# Reading a nanobody's interface with ribosome recycling factor

Our starting design was a 123-residue nanobody, set against ribosome recycling factor from Vibrio, possibly just one domain of it.

Target sequence: MVTKVSDSMLTIALPSLIHRIGREHATALQAFAAEHRCTLKRVRRSRNWQCQGEPEDMLLLLRTIQASEMALSVSFVVAKLESGIQPYRQDTLSERLAHFVRENPAMTLAELMEKTGCTVAQARAAREAQEAW

Starting nanobody, numbered sequentially: QVQLQESGGGLVQAGGSLRLSCAASERNLRVYTMGWFRQAPGREREFLAQIRGLSGRAYYAESVKDRTTISRDNAKNTVYLEMNNLNADDTGIYFCAAREALSPSGSLEFTYWGQGTQVTVSS

Computed backbone of the complex, before any changes:
């Protein structure tokens, strides 16, 4: 077997975190991160922080923060997590949409949306990409 | 939409090992987290192991982690479960399951299920 297990740890930079959200909120976020197998740590000899974890765990962490009472107070972190996760979310949805369009050329946009949870714009983009072949 | 088909079940001697396979219809397993569950008669379905699609990392139920391995072969679109040192309590129907690795809702619920394969452990 030559298949290599991928170590897809996502690292999200959080520059000047304490200045932006305060130490109390950073400590609370550290606890949330630990609950989701993520690590929120200060970069040594720096005012910058980083959050590291698998993309799937990072999404759960984001949802936990958004559901908390401090969501607005830590909007800087919410924005950074959303931006960092988005490429992975786009890639997984795009691959699944491409599969459905390739295997089911007659599937309607509504059916694509129902089966994948995508928007109509995403369903159109997937069909357009298939037609470019 | 992913179709899952388990194989490799049957009669196994106590103290022996099993190796189950789950063939998936999707050509790219990295977009799914794949899992194995089992159900003994009269009991609730029990989580055994999962392998994350993007990272490839495996996670195990504490009760079986010392004798269980989940792995995948992306070229064959197949996920495997190996379990050693079997006993009568391991008898049951073993199910392969899947969920989207990064569901739009963020849900961790497994939504795609195979039909299951029976494993019977004899003395």
């Amino acid at each position: 077997m030559v298949t290599k297990v991928s170590d897809s740890m996502l690292t999200i930079a959080l520059p000047s975190l304490i200045h932006r959200i305060g130490r109390e909120h950073a400590t609370a976020l550290q606890a949330f991160a630990a609950e989701h197998r993520c690590t929120l740590k200060r970069v040594r000899r720096s005012r910058n922080w980083q959050c590291q974890g698998e993309p799937e765990d990072m999404l759960l962490l984001l949802r936990t923060i958004q559901a908390s009472e401090m969501a607005l107070s830590v909007s800087f972190v919410v924005a950074k997590l959303e931006s960092g996760i988005q490429p992975y979310r786009q890639d997984t949805l795009s691959e699944r949409l491409a599969h459905f369009v390739r295997e089911n050329p007659a599937m309607t946009l509504a059916e694509l949306m129902e089966k994948t949870g995508c928007t109509v714009a995403q369903a159109r983009a997937a069909r357009e990409a298939q037609e470019a072949w | 939409q992913v179709q899952l088909q388990e194989s490799g079940g049957g009669l196994v001697q106590a103290g022996g090992s099993l190796r189950l396979s789950c063939a998936a219809s999707e050509r790219n397993l990295r977009v799914y987290t794949m899992g194995w569950f089992r159900q003994a008669p009269g009991r609730e379905r029990e989580f055994l192991a999962q392998i994350r699609g993007l990272s490839g990392r495996a996670y195990y139920a504490e009760s079986v982690k010392d004798r269980t391995t989940i792995s995948r072969d992306n070229a064959k679109n197949t996920v495997y479960l190996e379990m050693n040192n079997l006993n009568a309590d391991d008898t049951g129907i073993y199910f392969c399951a899947a969920r989207e690795a990064l569901s739009p809702s963020g849900s961790l619920e497994f939504t795609y299920w195979g039909q299951g394969t029976q494993v019977t452990v004899s003395s």

The nanobody sat on a mostly helical surface. Its CDR2 faced an acidic patch, where Arg52 formed salt bridges with the target's Glu54, Glu56 and Asp57. From CDR1, Val31 rested on the target's Thr92 and Glu95, while from CDR3, Leu102 nestled among the target's Pro55, Leu59 and Tyr88.

Every structure and binding outcome here was computed, and none was measured. Each design was built on, and compared with, the best so far, which we call the reference.

## 1. p.Glu26Arg/p.Thr33Ile

Once p.Glu26Arg/p.Thr33Ile was made, the binder was predicted to grip the target more loosely than the reference. In CDR1, Glu26 had grazed the target's His99 and Thr33 had hydrogen-bonded to its Glu56. The variant could not be placed reliably. Isoleucine lacks the hydroxyl for that bond, and arginine adds positive charge near a basic stretch, so either could have mattered.

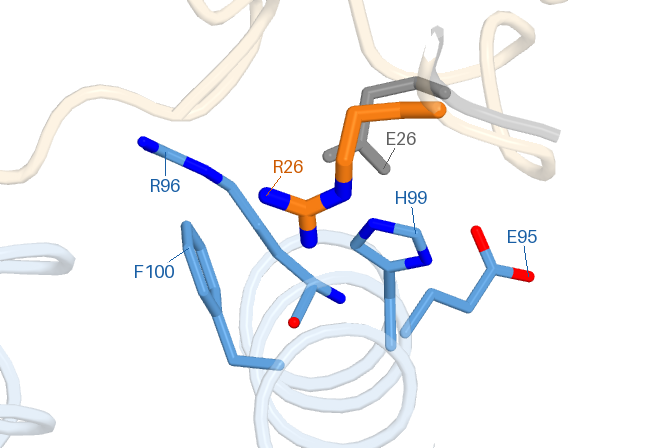
The p.Glu26Arg mutation, overlaid on the earlier pose near target Glu95, Arg96 and His99, with the old side chain gray, the new one orange and target residues blue. Throughout, dashed lines are the polar contacts of just the one model drawn; the text counts only contacts that most of the models share.

## 2. p.Ala101Ser/p.Ser105Asp

The p.Ala101Ser/p.Ser105Asp variant was predicted to bind about as well as the reference. In CDR3, Ser101 kept only a trace of alanine's packing against the target's Glu56, while Asp105 gained a backbone hydrogen bond to the target's Arg63. Perhaps the two offset each other. Neither was kept.

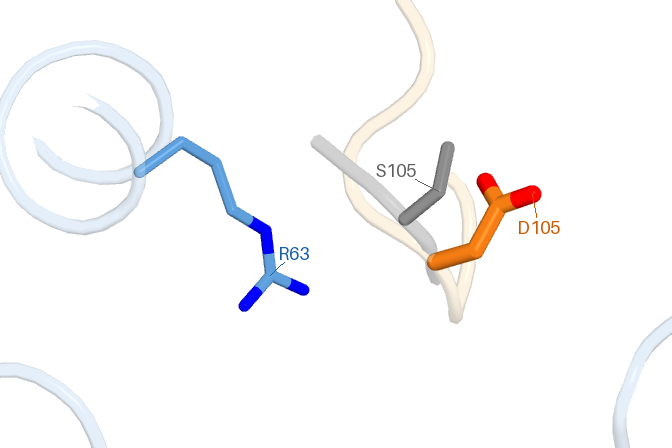
The p.Ser105Asp mutation beside target Arg63.

## 3. p.Leu54Phe/p.Pro104Ser

One would have expected p.Leu54Phe/p.Pro104Ser to bind far more tightly than the reference. In CDR2, Leu54 had leaned on the target's Tyr88; the broader Phe54 also reached Pro55, Glu56 and Asp91. In CDR3, Ser104 kept proline's backbone hydrogen bond to the target's Arg63 but lost the one to Arg89.

The pose shifted. The backbones of binder residues 53 to 55 now bonded to the target's Glu56, which lost its hydrogen bond to the binder's Thr33 and its salt bridge with Arg52, and the binder's Ser103 backbone bonded to Arg63. An aromatic ring plausibly suited the surface between proline and tyrosine, though the mutations came together. Both were carried forward as the new reference.

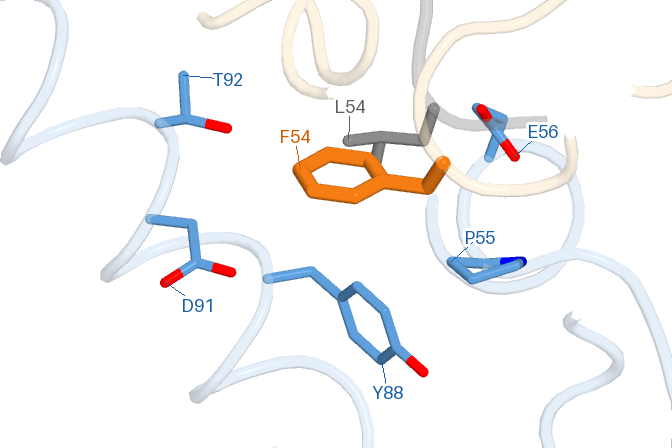
The p.Leu54Phe mutation among target Pro55, Glu56, Tyr88 and Asp91.

## 4. p.Arg27Gln/p.Ser105Leu

For the binder carrying p.Arg27Gln/p.Ser105Leu, predicted association was strongly disfavored relative to the reference. Arg27 in CDR1 had made no lasting contact, and Ser105 had only brushed the target's Arg63. No dependable pose emerged, and such sparse contacts did not explain why.

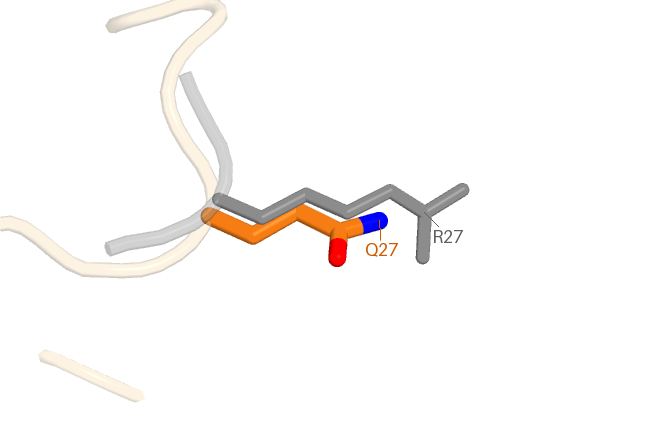
The p.Arg27Gln mutation on the earlier pose, with no target residue close enough to draw.

## 5. p.Val31Gly/p.Ala58Thr

The computed binding outlook for p.Val31Gly/p.Ala58Thr was negative, by a wide margin. Val31 had pressed against the target's Thr92 and Glu95, whereas glycine, with no side chain, scarcely reached Thr92. Position 58 in CDR2 stayed off the target. The pose moved, breaking hydrogen bonds from the binder's Glu26 to His99 and from its Ser55 backbone to Glu56. Lost valine packing was a plausible contributor.

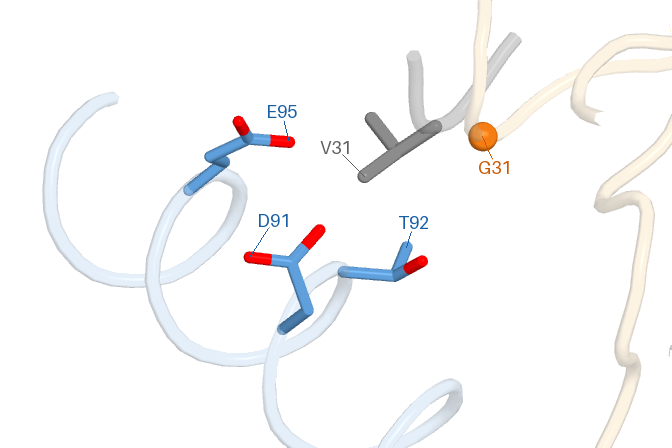
The p.Val31Gly mutation beside target Asp91, Thr92 and Glu95.

## 6. p.Arg30Lys/p.Phe54Trp

With p.Arg30Lys/p.Phe54Trp, the prediction was a much poorer binder than the reference, with no trustworthy pose. Arg30 in CDR1 had formed a salt bridge with the target's Asp91; lysine keeps the charge but has less reach. Tryptophan may also have been too bulky for phenylalanine's seat by the target's Pro55 and Tyr88.

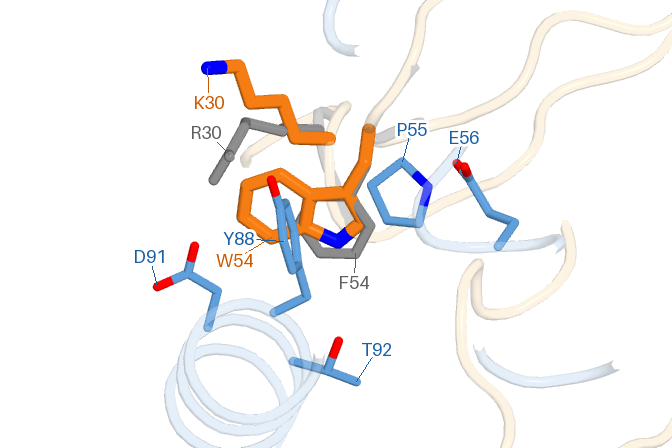
The p.Arg30Lys/p.Phe54Trp mutations on the earlier pose, near target Pro55, Tyr88 and Asp91.

## 7. p.Tyr32Lys/p.Ser55Asn

Once p.Tyr32Lys/p.Ser55Asn was introduced, the modelled grip was far looser than that of the reference. Ser55 had hydrogen-bonded to the target's Glu54 and, through its backbone, to Glu56. Tyr32 had no steady partner on the target, though it might have supported CDR1. The variant's placement was uncertain, so crowding by asparagine was only a conjecture.

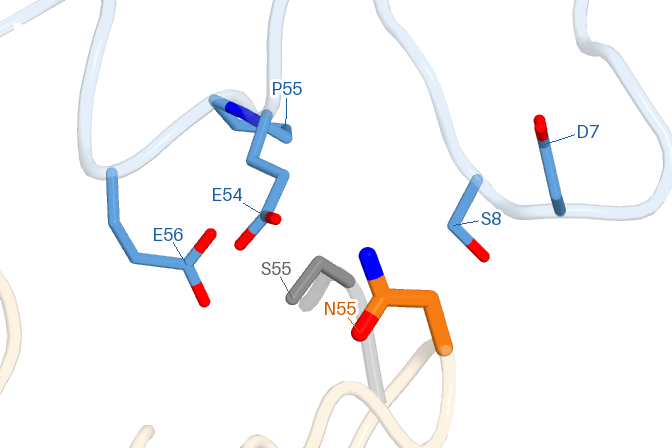
The p.Ser55Asn mutation on the earlier pose, near target Glu54, Pro55 and Glu56.

## 8. p.Phe54Ile/p.Ser104Tyr

The p.Phe54Ile/p.Ser104Tyr variant was predicted to bind far less avidly than the reference, and it settled into no convincing pose. Branched isoleucine cannot offer the flat face that Phe54 had presented around the target's Pro55 and Tyr88. Tyrosine, meanwhile, added bulk where Ser104 had made just a backbone bond to the target's Arg63.

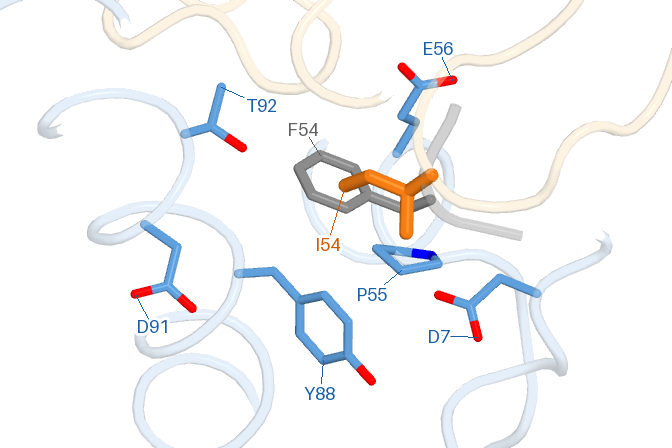
The p.Phe54Ile mutation among target Pro55, Glu56, Tyr88 and Asp91.

## 9. p.Phe54Trp/p.Ser55Arg

One would have expected p.Phe54Trp/p.Ser55Arg to bind much more weakly than the reference. Both mutations enlarged CDR2 residues that had sat snugly against the target's Glu54, Pro55 and Glu56, and the variant could not be positioned with confidence. Arginine's charge might suit this acidic patch, but perhaps there was too little room.

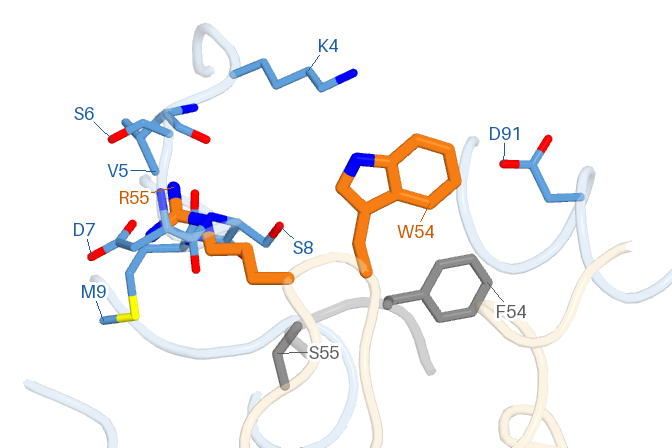
The p.Phe54Trp/p.Ser55Arg mutations on the earlier pose, near target Val5, Asp7, Ser8 and Asp91.

## 10. p.Ala101Ser/p.Leu108Glu

For the binder carrying p.Ala101Ser/p.Leu108Glu, predicted association was on par with the reference. Ser101 packed against and hydrogen-bonded to the target's Glu56, which alanine had only skimmed. Glu108 in CDR3 grazed the target's Leu60, where leucine had made no steady contact. The extra hydrogen bond brought no evident net gain, and neither mutation was kept.

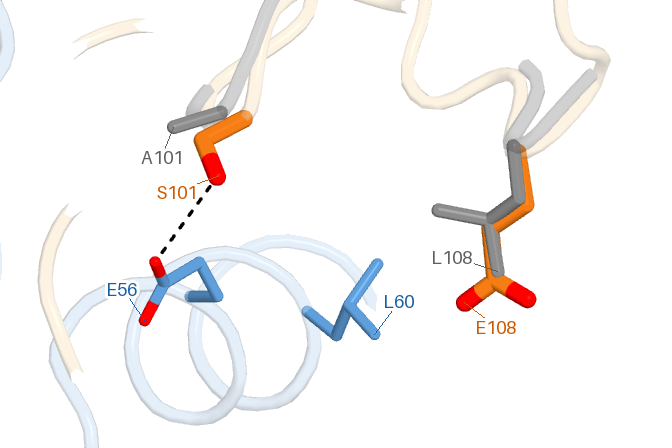
The p.Ala101Ser/p.Leu108Glu mutations beside target Glu56 and Leu60.

## 11. p.Ala58Thr/p.Ser104Pro

For p.Ala58Thr/p.Ser104Pro, the predicted binding outlook was negative relative to the reference. Proline preserved serine's backbone bond to the target's Arg63, and position 58 again stayed clear of the target. The contacts left this decline unexplained.

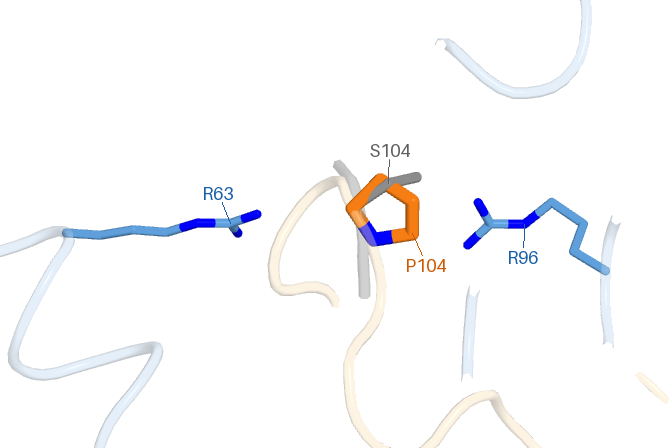
The p.Ser104Pro mutation near target Arg63 and Arg96.

## 12. p.Ser104Pro/p.Ser107Thr

With p.Ser104Pro/p.Ser107Thr, the binder was computed to be on par with the reference, which stayed in place. Pro104 kept the bond to the target's Arg63, and position 107 in CDR3 remained out of contact, although the binder's Ser55 and Ser103 lost their backbone bonds to the target. This tolerance of proline pointed, without proof, toward Thr58 for the decline in design 11 and Phe54 for the gain in design 3.

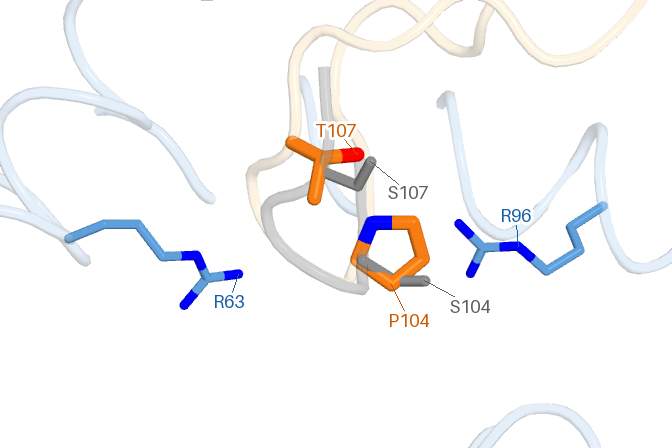
The p.Ser104Pro/p.Ser107Thr mutations near target Arg63 and Arg96.

## 13. p.Arg27Tyr/p.Phe54Gln

Once p.Arg27Tyr/p.Phe54Gln was in place, the binder was predicted to hold the target far more loosely than the reference. Arg27 had no stable contact to lose, but flexible, polar glutamine replaced the ring that had lain against the target's Pro55 and Tyr88. Losing that packing was a reasonable suspect, though no reliable pose was available to check.

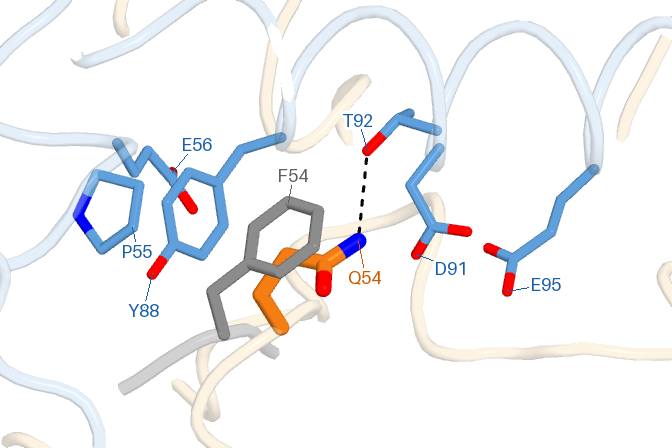
The p.Phe54Gln mutation among target Pro55, Glu56, Tyr88 and Asp91.

## 14. p.Gly53Ala/p.Ser107Asn

The p.Gly53Ala/p.Ser107Asn variant was predicted to bind more avidly than the reference. In CDR2, Ala53 gave up glycine's backbone bond to the target's Glu56 and lightly met Glu54. Asn107 just reached the target's Leu60, which serine had not.

The larger changes lay nearby. The binder's Thr33 regained its hydrogen bond to Glu56, Arg52 moved its salt bridge from Glu54 to Glu56, and Phe54 lost its backbone bond. Alanine may have restrained the loop in a way that favored these side-chain pairings, but neither mutation was tested alone. Both entered the new reference.

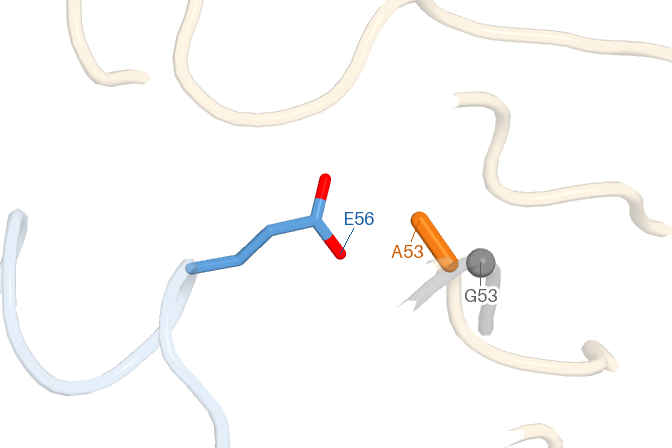
The p.Gly53Ala mutation beside target Glu56.

## 15. p.Val31Asn/p.Phe54Tyr

One would have expected p.Val31Asn/p.Phe54Tyr to bind far more weakly than the reference. Val31 had rested on the target's Thr92 and Glu95, and Phe54 among its Val5, Pro55, Tyr88 and Asp91. No credible pose was found. Both mutations put polar groups into these packing sites, where shedding water may have been costly.

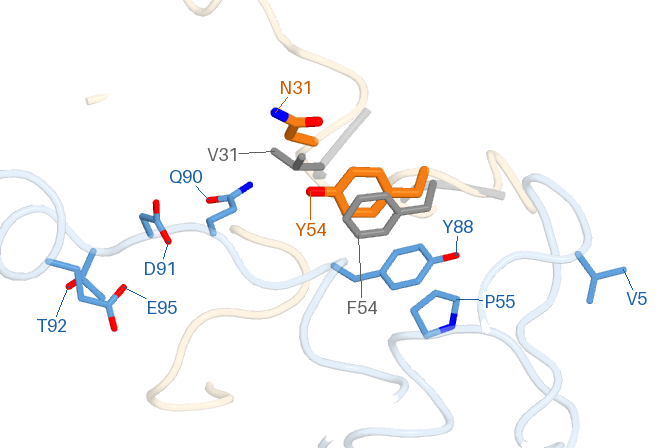
The p.Val31Asn/p.Phe54Tyr mutations near target Val5, Pro55, Tyr88, Thr92 and Glu95.

## 16. p.Val31Ser/p.Ser55Arg

For the binder carrying p.Val31Ser/p.Ser55Arg, modelled association was heavily disfavored relative to the reference, and the pose was unresolved. Serine offered less nonpolar surface than valine to the target's Thr92 and Glu95, while long arginine replaced the small hydroxyl bonded to its Glu54. Either could have been responsible.

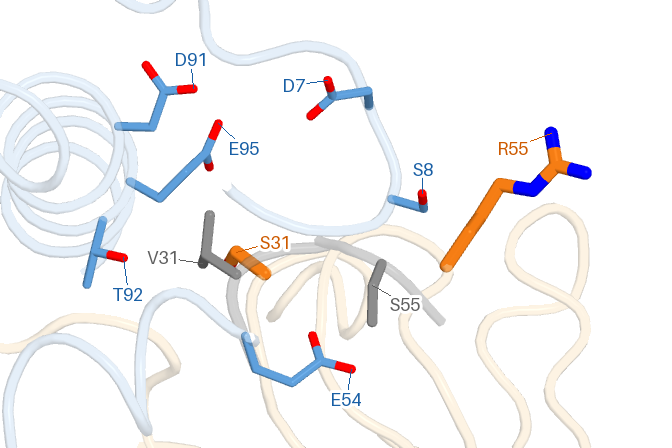
The p.Val31Ser/p.Ser55Arg mutations on the earlier pose, near target Glu54, Thr92 and Glu95.

## What this target wants from a binder

The best overall was design 14, carrying p.Gly53Ala/p.Leu54Phe/p.Pro104Ser/p.Ser107Asn. It was predicted to bind far better than the starting design, with a confidently modelled interface.

Final nanobody: QVQLQESGGGLVQAGGSLRLSCAASERNLRVYTMGWFRQAPGREREFLAQIRAFSGRAYYAESVKDRTTISRDNAKNTVYLEMNNLNADDTGIYFCAAREALSSSGNLEFTYWGQGTQVTVSS

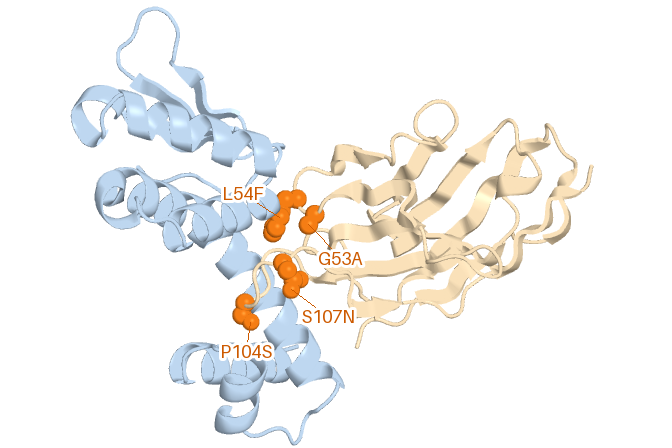
The whole final complex, with the target pale blue, the binder pale orange and side chains that differ from the start as orange spheres.

Because mutations always came in pairs, the lessons for single positions were inferences. The predictions favored phenylalanine at binder position 54, against the target's Pro55 and Tyr88, and a compact nonpolar valine at 31, against Thr92 and Glu95. The binder's Leu102, never varied, supplied further packing around the target's Pro55, Leu59 and Tyr88.

Around that core, the favored design met the target's acidic Glu54, Glu56 and Asp57 with arginines at 52, 57 and 99 and hydroxyls on Thr33, Ser55 and Tyr59, with small Ala53 alongside. Its Arg30 paired with the target's Asp91, and its Glu100 with Arg96. Binder positions 101, 104, 107 and 108 appeared more forgiving of the modest changes that kept the pose.

The predictions argued against tryptophan, tyrosine, isoleucine or glutamine at binder position 54, glycine or polar residues at 31, and anything larger than serine at 55. Designs that replaced Arg27 or Ala58 also fared poorly, for reasons the contacts did not reveal. Overall, the predictions favored close-fitting nonpolar side chains bordered by well-placed charges and hydroxyls.